# A helical minibinder against a nuclear transport factor 2 family protein

The target was a nuclear transport factor 2 family protein from the Terrabacteria group.

Target sequence: MANATELYFKLVEAIQAGDDAATRAMFSPDFVLYQDGGMPYGGTYRGVDEFMELWGRVVATWGGTHFEPLYQIADPNGTRICAVVYFKAKPGSSKVTETVDTTLAEIWEFKDGQAVEARIW

Starting binder: SSDEEREKFDEIVELLRELFQLINKILAKLFNSDDEEERKKLLEEHQAMSKALMKILKAAQTGGISIEEAIELLKDLLEAAEKQREEESES

This is the structural model for those sequences.
């Protein structure tokens, strides 16, 4: 049985490869994502279609899709992973014109090989 | 499952949640500000906090510091960030 760390990186690799079918297969029909309300794209996103919409808004806000894992820790039962990712961004929709080094934190929960919940800050 | 490992997971998660909520308040103000001087200060604040956070987490990930040391450094960063935001923030 793949643990949350393995599943998280499998999902990341599928997204980065642009493999839509592999990406979608990793989401539970009951998937829910909570994006911190401090960001312009804050809110609750249900299912893989809305996740893909959120992803598009994140890319538009930050001007890119390149991200690099910085830190990960899994809970002891292997169902949740906390990940912090780095990316160099040039915000496209703000008055900020500088390239910035930034990070975000994600918590993903997996059940039966599929993502059932995520929280992003 | 190990109680110690669960406690470390929960503690890291809570510290990161609090830190990123502060970072996101800075970013929200940055994205909505029409004042160029204010944006420069917010960007500098964001970059300083982000750089400190990235340094701690890279060291923890690569074994340069222990998880316990990382937790303590994250607590110090959070305390410093909260103190600075209290001086500047309106609630």
């Amino acid at each position: 049985m793949a643990n949350a760390t393995e599943l998280y990186f499998k999902l990341v690799e599928a997204i980065q490869a642009g493999d839509d079918a592999a990406t979608r297969a990793m989401f539970s029909p009951d998937f829910v994502l909570y994006q911190d309300g401090g960001m312009p794209y804050g809110g609750t996103y249900r299912g893989v279609d809305e996740f893909m919409e959120l992803w598009g808004r994140v890319v538009a806000t930050w001007g890119g899709t390149h991200f690099e894992p910085l830190y990960q820790i899994a809970d002891p039962n292997g169902t949740r992973i906390c990940a912090v990712v780095y990316f160099k961004a040039k915000p496209g929709s703000s008055k900020v014109t500088e390239t910035v080094d930034t990070t975000l934190a994600e918590i993903w929960e997996f059940k039966d090989g599929q993502a059932v919940e995520a929280r992003i800050w | 499952s190990s109680d110690e490992e669960r406690e470390k997971f929960d503690e890291i998660v809570e510290l990161l949640r609090e830190l990123f909520q502060l970072i996101n308040k800075i970013l929200a103000k940055l994205f909505n500000s029409d004042d160029e001087e204010e944006r420069k200060k917010l960007l500098e604040e964001h970059q300083a906090m982000s750089k400190a956070l990235m340094k701690i987490l890279k060291a923890a990930q690569t074994g340069g510091i222990s998880i316990e040391e990382a937790i303590e450094l994250l607590k110090d960063l959070l305390e410093a960030a909260e103190k600075q935001r209290e001086e500047e923030s309106e609630s």

All structures and outcomes here were computed, and none has been tested by experiment.

## Helix 1 and the target's loops

N24G/Q47A in the binder greatly weakened predicted binding. Asn24, in helix 1, had hydrogen-bonded to target Asp36 and rested against Met39, whereas glycine only grazed that loop. Gln47, in helix 2, had little contact to lose. The missing hydrogen bond and glycine's poor helix propensity were plausible causes, though the mutations were not separated.

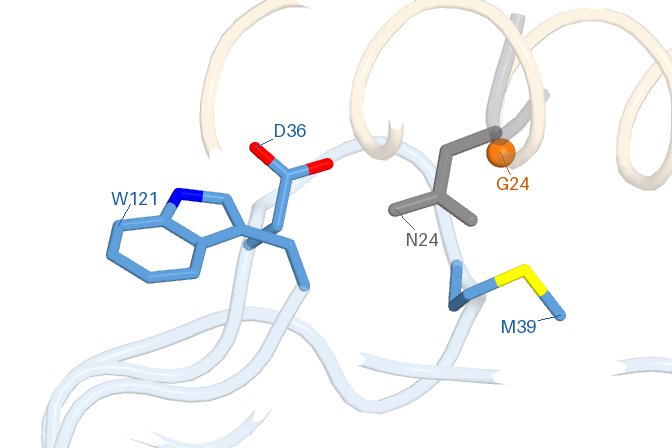
N24G beside target Asp36, Met39 and Trp121, with the old side chain gray, the new one orange and target residues blue. The close-ups each come from a single predicted structure, whose polar contacts are dashed; a bond that most other predictions lack is treated as absent in the text.

Following E5F/Q21L, predicted binding was sharply reduced. Phe5 spread over target Ala74, Asp75 and Pro76, while Leu21 remained peripheral. However, binder Arg6, Leu16 and Phe31 lost contact with target Pro76, Val84 and Met39, respectively, so the local gain may have disturbed the fit along helix 1.

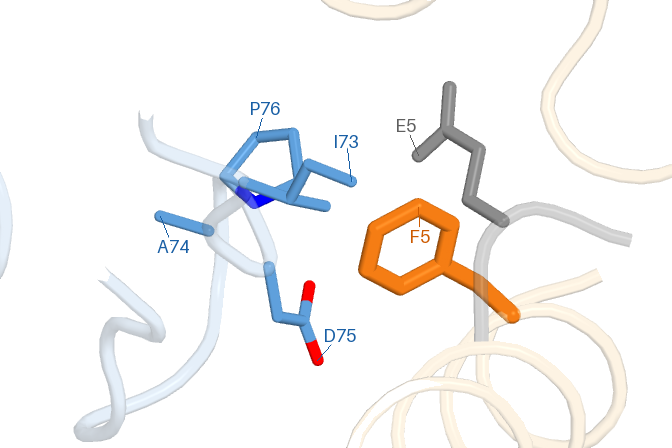
E5F beside target Ile73, Ala74, Asp75 and Pro76.

## Charged and polar positions on both helices

Mutant K58R was predicted to bind more tightly than the starting design and became the current lead. Both lysine and arginine lay against target Leu70 from helix 2. Arginine's broad guanidinium group might cover that leucine better, but the contacts themselves did not explain the gain.

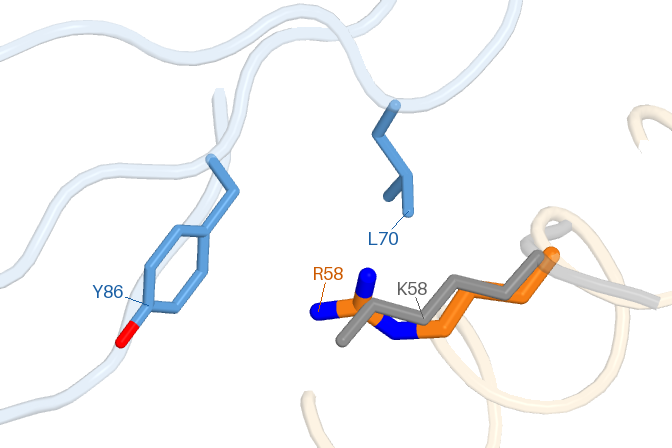
K58R beside target Leu70 and Tyr86.

With D10E, the modelled binder held the target about as firmly, and the lead was retained. Glutamate preserved the salt bridge from helix 1 to target Arg80, but also approached the like charge of target Asp75. The extra length brought no evident advantage.

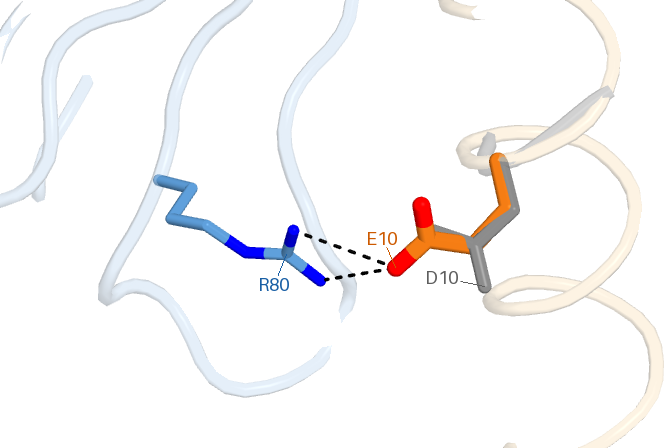
D10E beside target Arg80.

N24Y in the binder weakened predicted binding. Tyrosine kept the contact with target Met39, reached Trp121 and hydrogen-bonded to the backbone of Thr103 and Trp121. It gave up the bond to Asp36, however, and binder Leu27 lost touch with Met39. The compact amide apparently suited this site better despite the ring's new contacts.

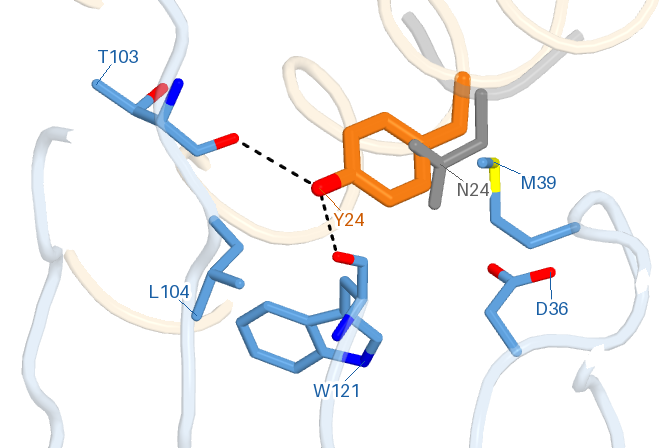
N24Y among target Asp36, Met39, Thr103, Leu104 and Trp121.

Following D10Q/Q61A, computed binding fell steeply. Neutral Gln10 replaced the salt bridge to target Arg80 with a hydrogen bond. Ala61, near the end of helix 2, still touched target Tyr71 but could not bond to the Gln72 backbone. Either loss could have contributed.

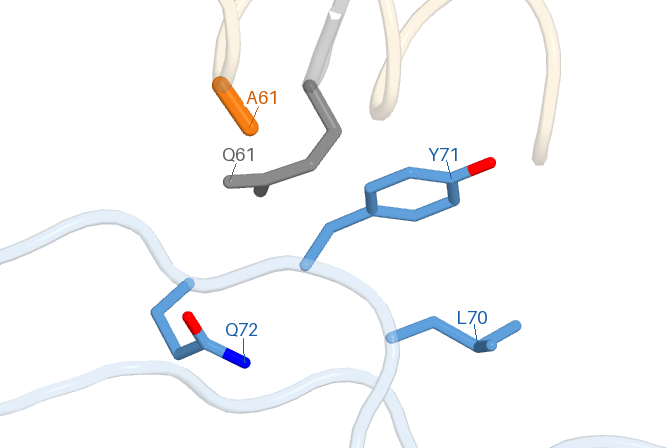
Q61A beside target Leu70, Tyr71 and Gln72.

## The helices across the target's sheet

Mutant F9Y/A60L was predicted to bind far more loosely than the current lead. Phe9 had nestled among target Ile73, Ala74, Asp75, Arg80 and Cys82, but tyrosine no longer reached Arg80 or Cys82. Leu60 lost alanine's contact with target Tyr71. One or both larger side chains may have fitted poorly.

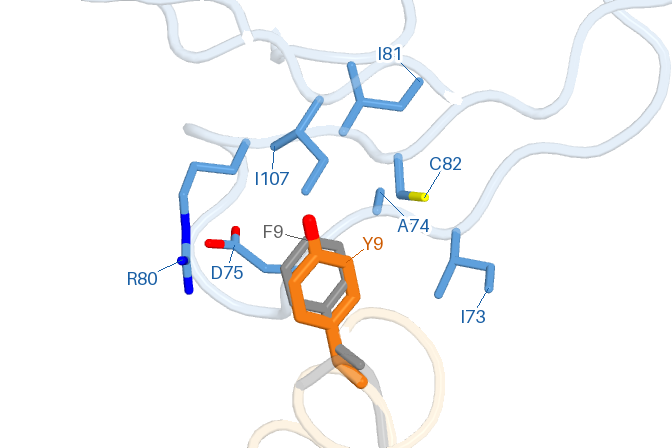
F9Y among target Ile73, Ala74, Asp75, Arg80 and Cys82.

With N24M/M54F, the modelled binder held the target much less firmly. Met24 stayed against target Met39 but lacked the hydrogen bond to Asp36. Phe54 met the same target residues as methionine, Leu70, Tyr86 and Thr103, although a rigid ring might adapt less well. Loss of the Asp36 bond was common to all the Asn24 replacements.

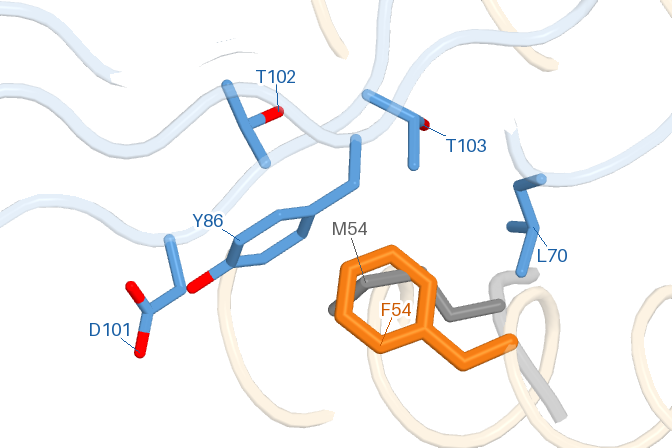
M54F beside target Leu70, Tyr86 and Thr103.

Q47A/Q61T in the binder lowered predicted affinity. In the current lead, Gln47 touched target Val100 and hydrogen-bonded to the Asp101 backbone; alanine did neither. Thr61 kept target Tyr71 but lost the Gln72 backbone bond. Threonine's branching, which is unfavorable in helices, may also have mattered.

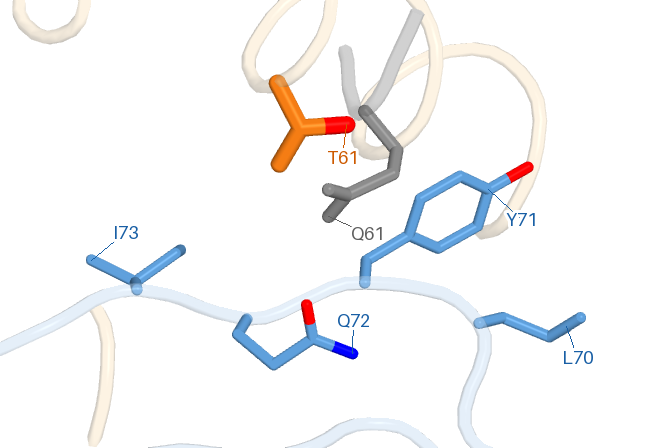
Q61T beside target Leu70, Tyr71, Gln72 and Ile73.

Following R17F/L27I, predicted binding was essentially unaltered, and neither mutation was kept. Phe17 lay against target Trp121 as arginine had, and Ile27 retained leucine's contacts with target Met39 and Trp62. Both helix 1 substitutes seemed to supply comparable nonpolar surface.

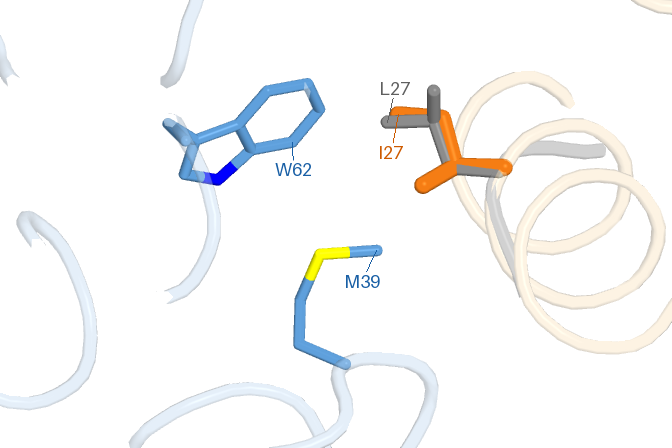
L27I beside target Met39 and Trp62.

Mutant L57Y/A60Q was computed to bind more loosely than the current lead. Tyr57 added target Thr103 to leucine's partners, Leu70, Tyr71 and Val84, and Gln60 remained against Tyr71. Binder Met54 and Arg58 both lost Leu70, suggesting that the added bulk displaced neighbors on helix 2.

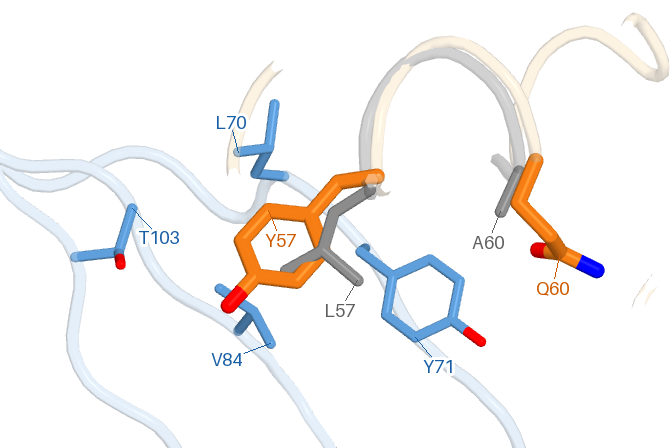
L57Y/A60Q beside target Leu70, Tyr71, Val84 and Thr103.

## The Cys82 patch and the flanking contacts

With V13S, the binder was predicted to hold the target about as firmly, leaving the lead unchanged. Valine, in helix 1, had sat against target Cys82 and Ile107, which serine only brushed. Close hydrophobic contact here appeared dispensable.

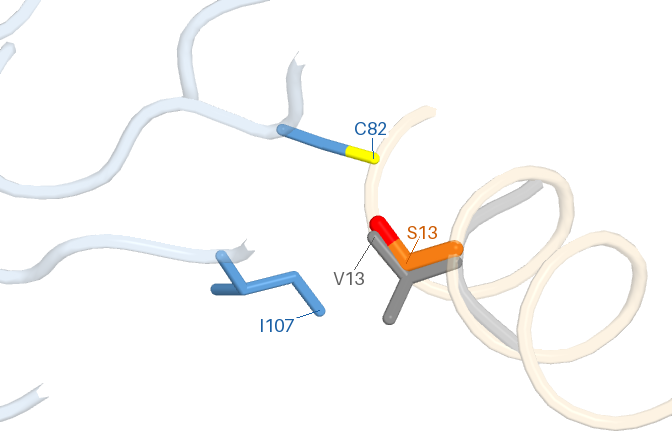
V13S beside target Cys82 and Ile107.

E5A/V13E in the binder weakened predicted binding. Ala5 preserved the contact with target Pro76. Glu13 kept Ile107, left Cys82 and formed a salt bridge with target Arg80, while binder Asp10 lost its own. The new charge thus seemed to compete for an existing partner, although its effect was not isolated.

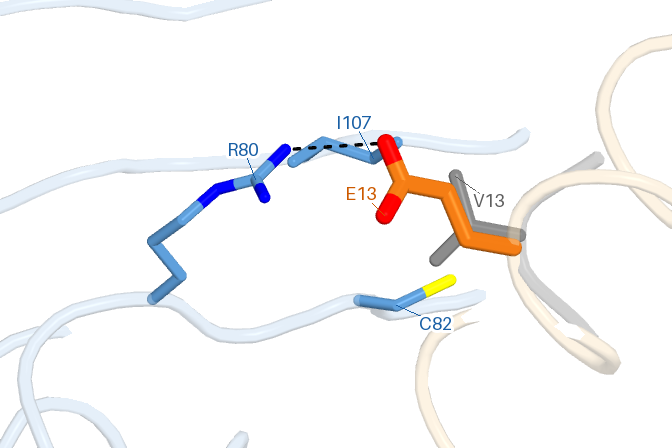
V13E beside target Arg80, Cys82 and Ile107.

Following Q47A/Q61K, computed binding was little changed, and the lead stood. The hydrogen bonds to the backbone of target Asp101 and Gln72 both disappeared, while Lys61 still lay against Tyr71. Neither bond therefore seemed essential. Because Q47A/Q61T had fared worse, a long side chain at position 61 was probably the more useful feature.

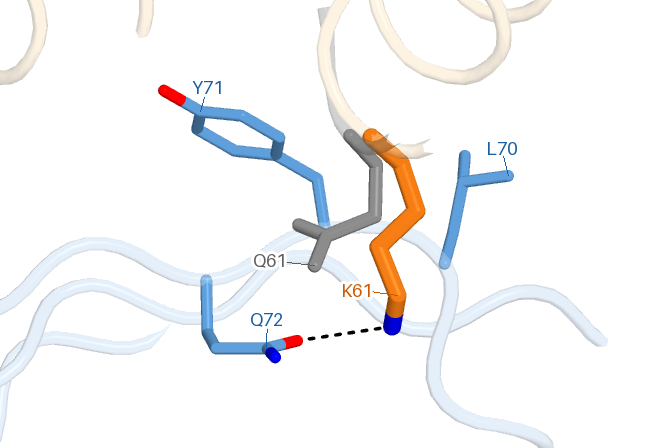
Q61K beside target Leu70, Tyr71 and Gln72.

Mutant L27M was predicted to be on par with the current lead and was not retained. Methionine kept target Trp62 but lost Met39. As with isoleucine, a nonpolar side chain of similar size appeared sufficient.

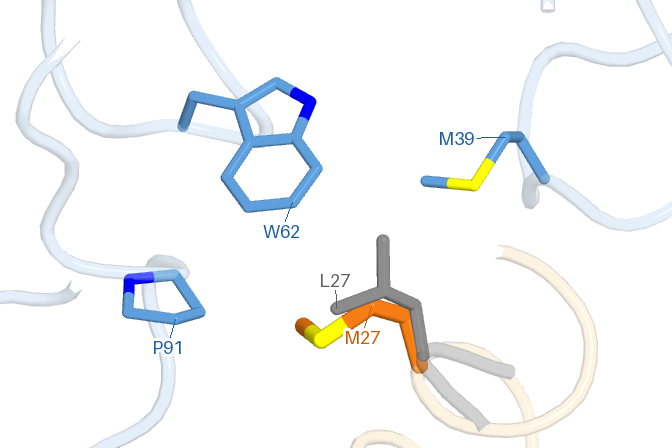
L27M beside target Met39, Trp62 and Pro91.

## The sheet around Val84 and Thr103

With V13H/L57I, the modelled binder held the target far less firmly. Its position on the target shifted. His13 left target Cys82 and Ile107 for Arg80, and Ile57 traded Leu70 and Val84 for Gln72 and Ile73 while keeping Tyr71. Binder Glu5 and Arg6 also lost target Pro76. Either the larger ring or the altered branching could have caused the movement.

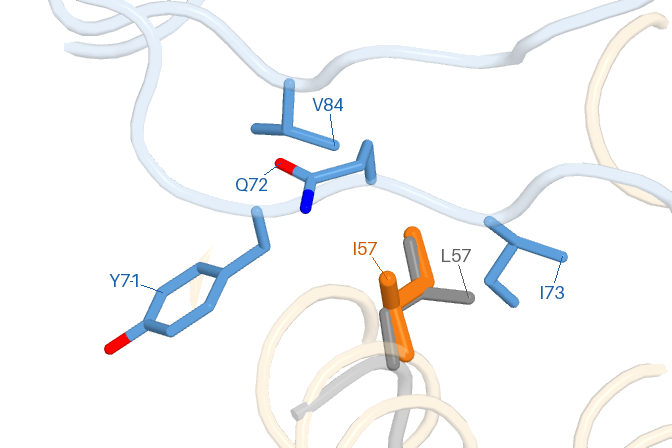
L57I beside target Tyr71, Gln72, Ile73 and Val84, with the old binder laid onto the new pose.

R6Q/F20H in the binder strengthened predicted binding, and this mutant became the current lead. Gln6 touched target Pro76 as arginine had. His20 retained phenylalanine's contacts with target Thr103, Leu104, Ala105 and Trp121, also reached Val84, and hydrogen-bonded to Thr103. Binder Gln21 settled against Trp121 too. A polar ring plausibly suited a nonpolar patch containing a threonine, but neither mutation was tested alone.

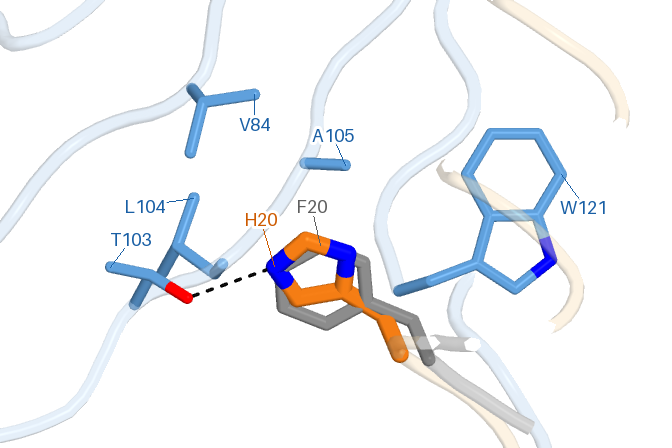
F20H among target Val84, Thr103, Leu104, Ala105 and Trp121.

Following V13A, predicted binding was about the same, so valine stayed. Alanine kept target Cys82 but lost Ile107, while binder Phe9 gained target Ile81. Like serine, it suggested that this site tolerated a smaller side chain.

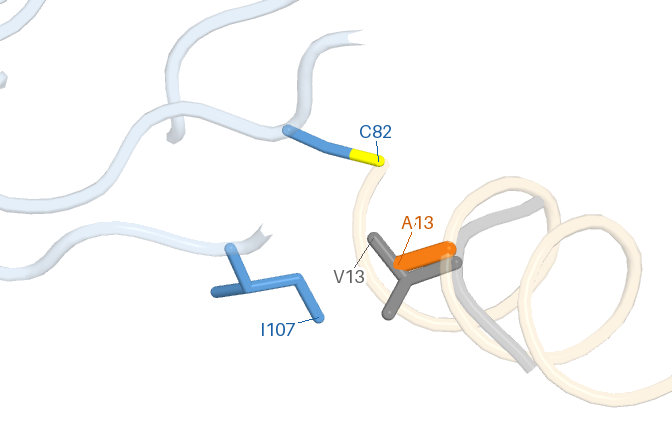
V13A beside target Cys82 and Ile107.

## The whole interface

The best design carried R6Q/F20H/K58R. It was predicted to bind far better than the starting design, and its interface was modelled with confidence.

Final binder: SSDEEQEKFDEIVELLRELHQLINKILAKLFNSDDEEERKKLLEEHQAMSKALMKILRAAQTGGISIEEAIELLKDLLEAAEKQREEESES

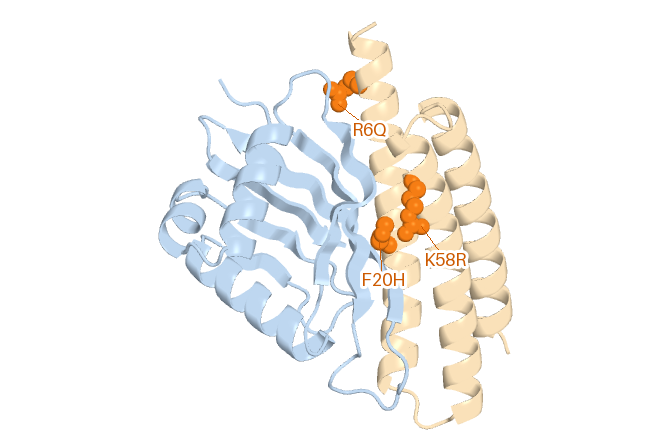
The final complex, with the target pale blue, the binder pale orange and the side chains that differ from the start shown as orange spheres.

On helix 1, the predictions favored Phe9 against the target's Ile73 and Cys82 patch, an acid at position 10 facing Arg80, and a small uncharged residue at 13. They favored His20 over target Thr103, in company with Gln6, and Asn24 bonded to target Asp36. Position 27 accepted leucine, isoleucine or methionine against target Trp62, a contact shared by the unvaried binder Phe31.

On helix 2, the favored arrangement placed Met54, Leu57 and Arg58 around target Leu70, with Ala60 and a long glutamine or lysine at 61 against target Tyr71.

The predictions argued against replacing Asn24. Less certainly, since the evidence came from paired mutations, they disfavored added bulk at binder positions 5, 9, 54, 57 and 60, isoleucine at 57, a large or charged residue at 13, loss of the charge at 10, and a short side chain at 61. New contacts tended not to help when they displaced established ones.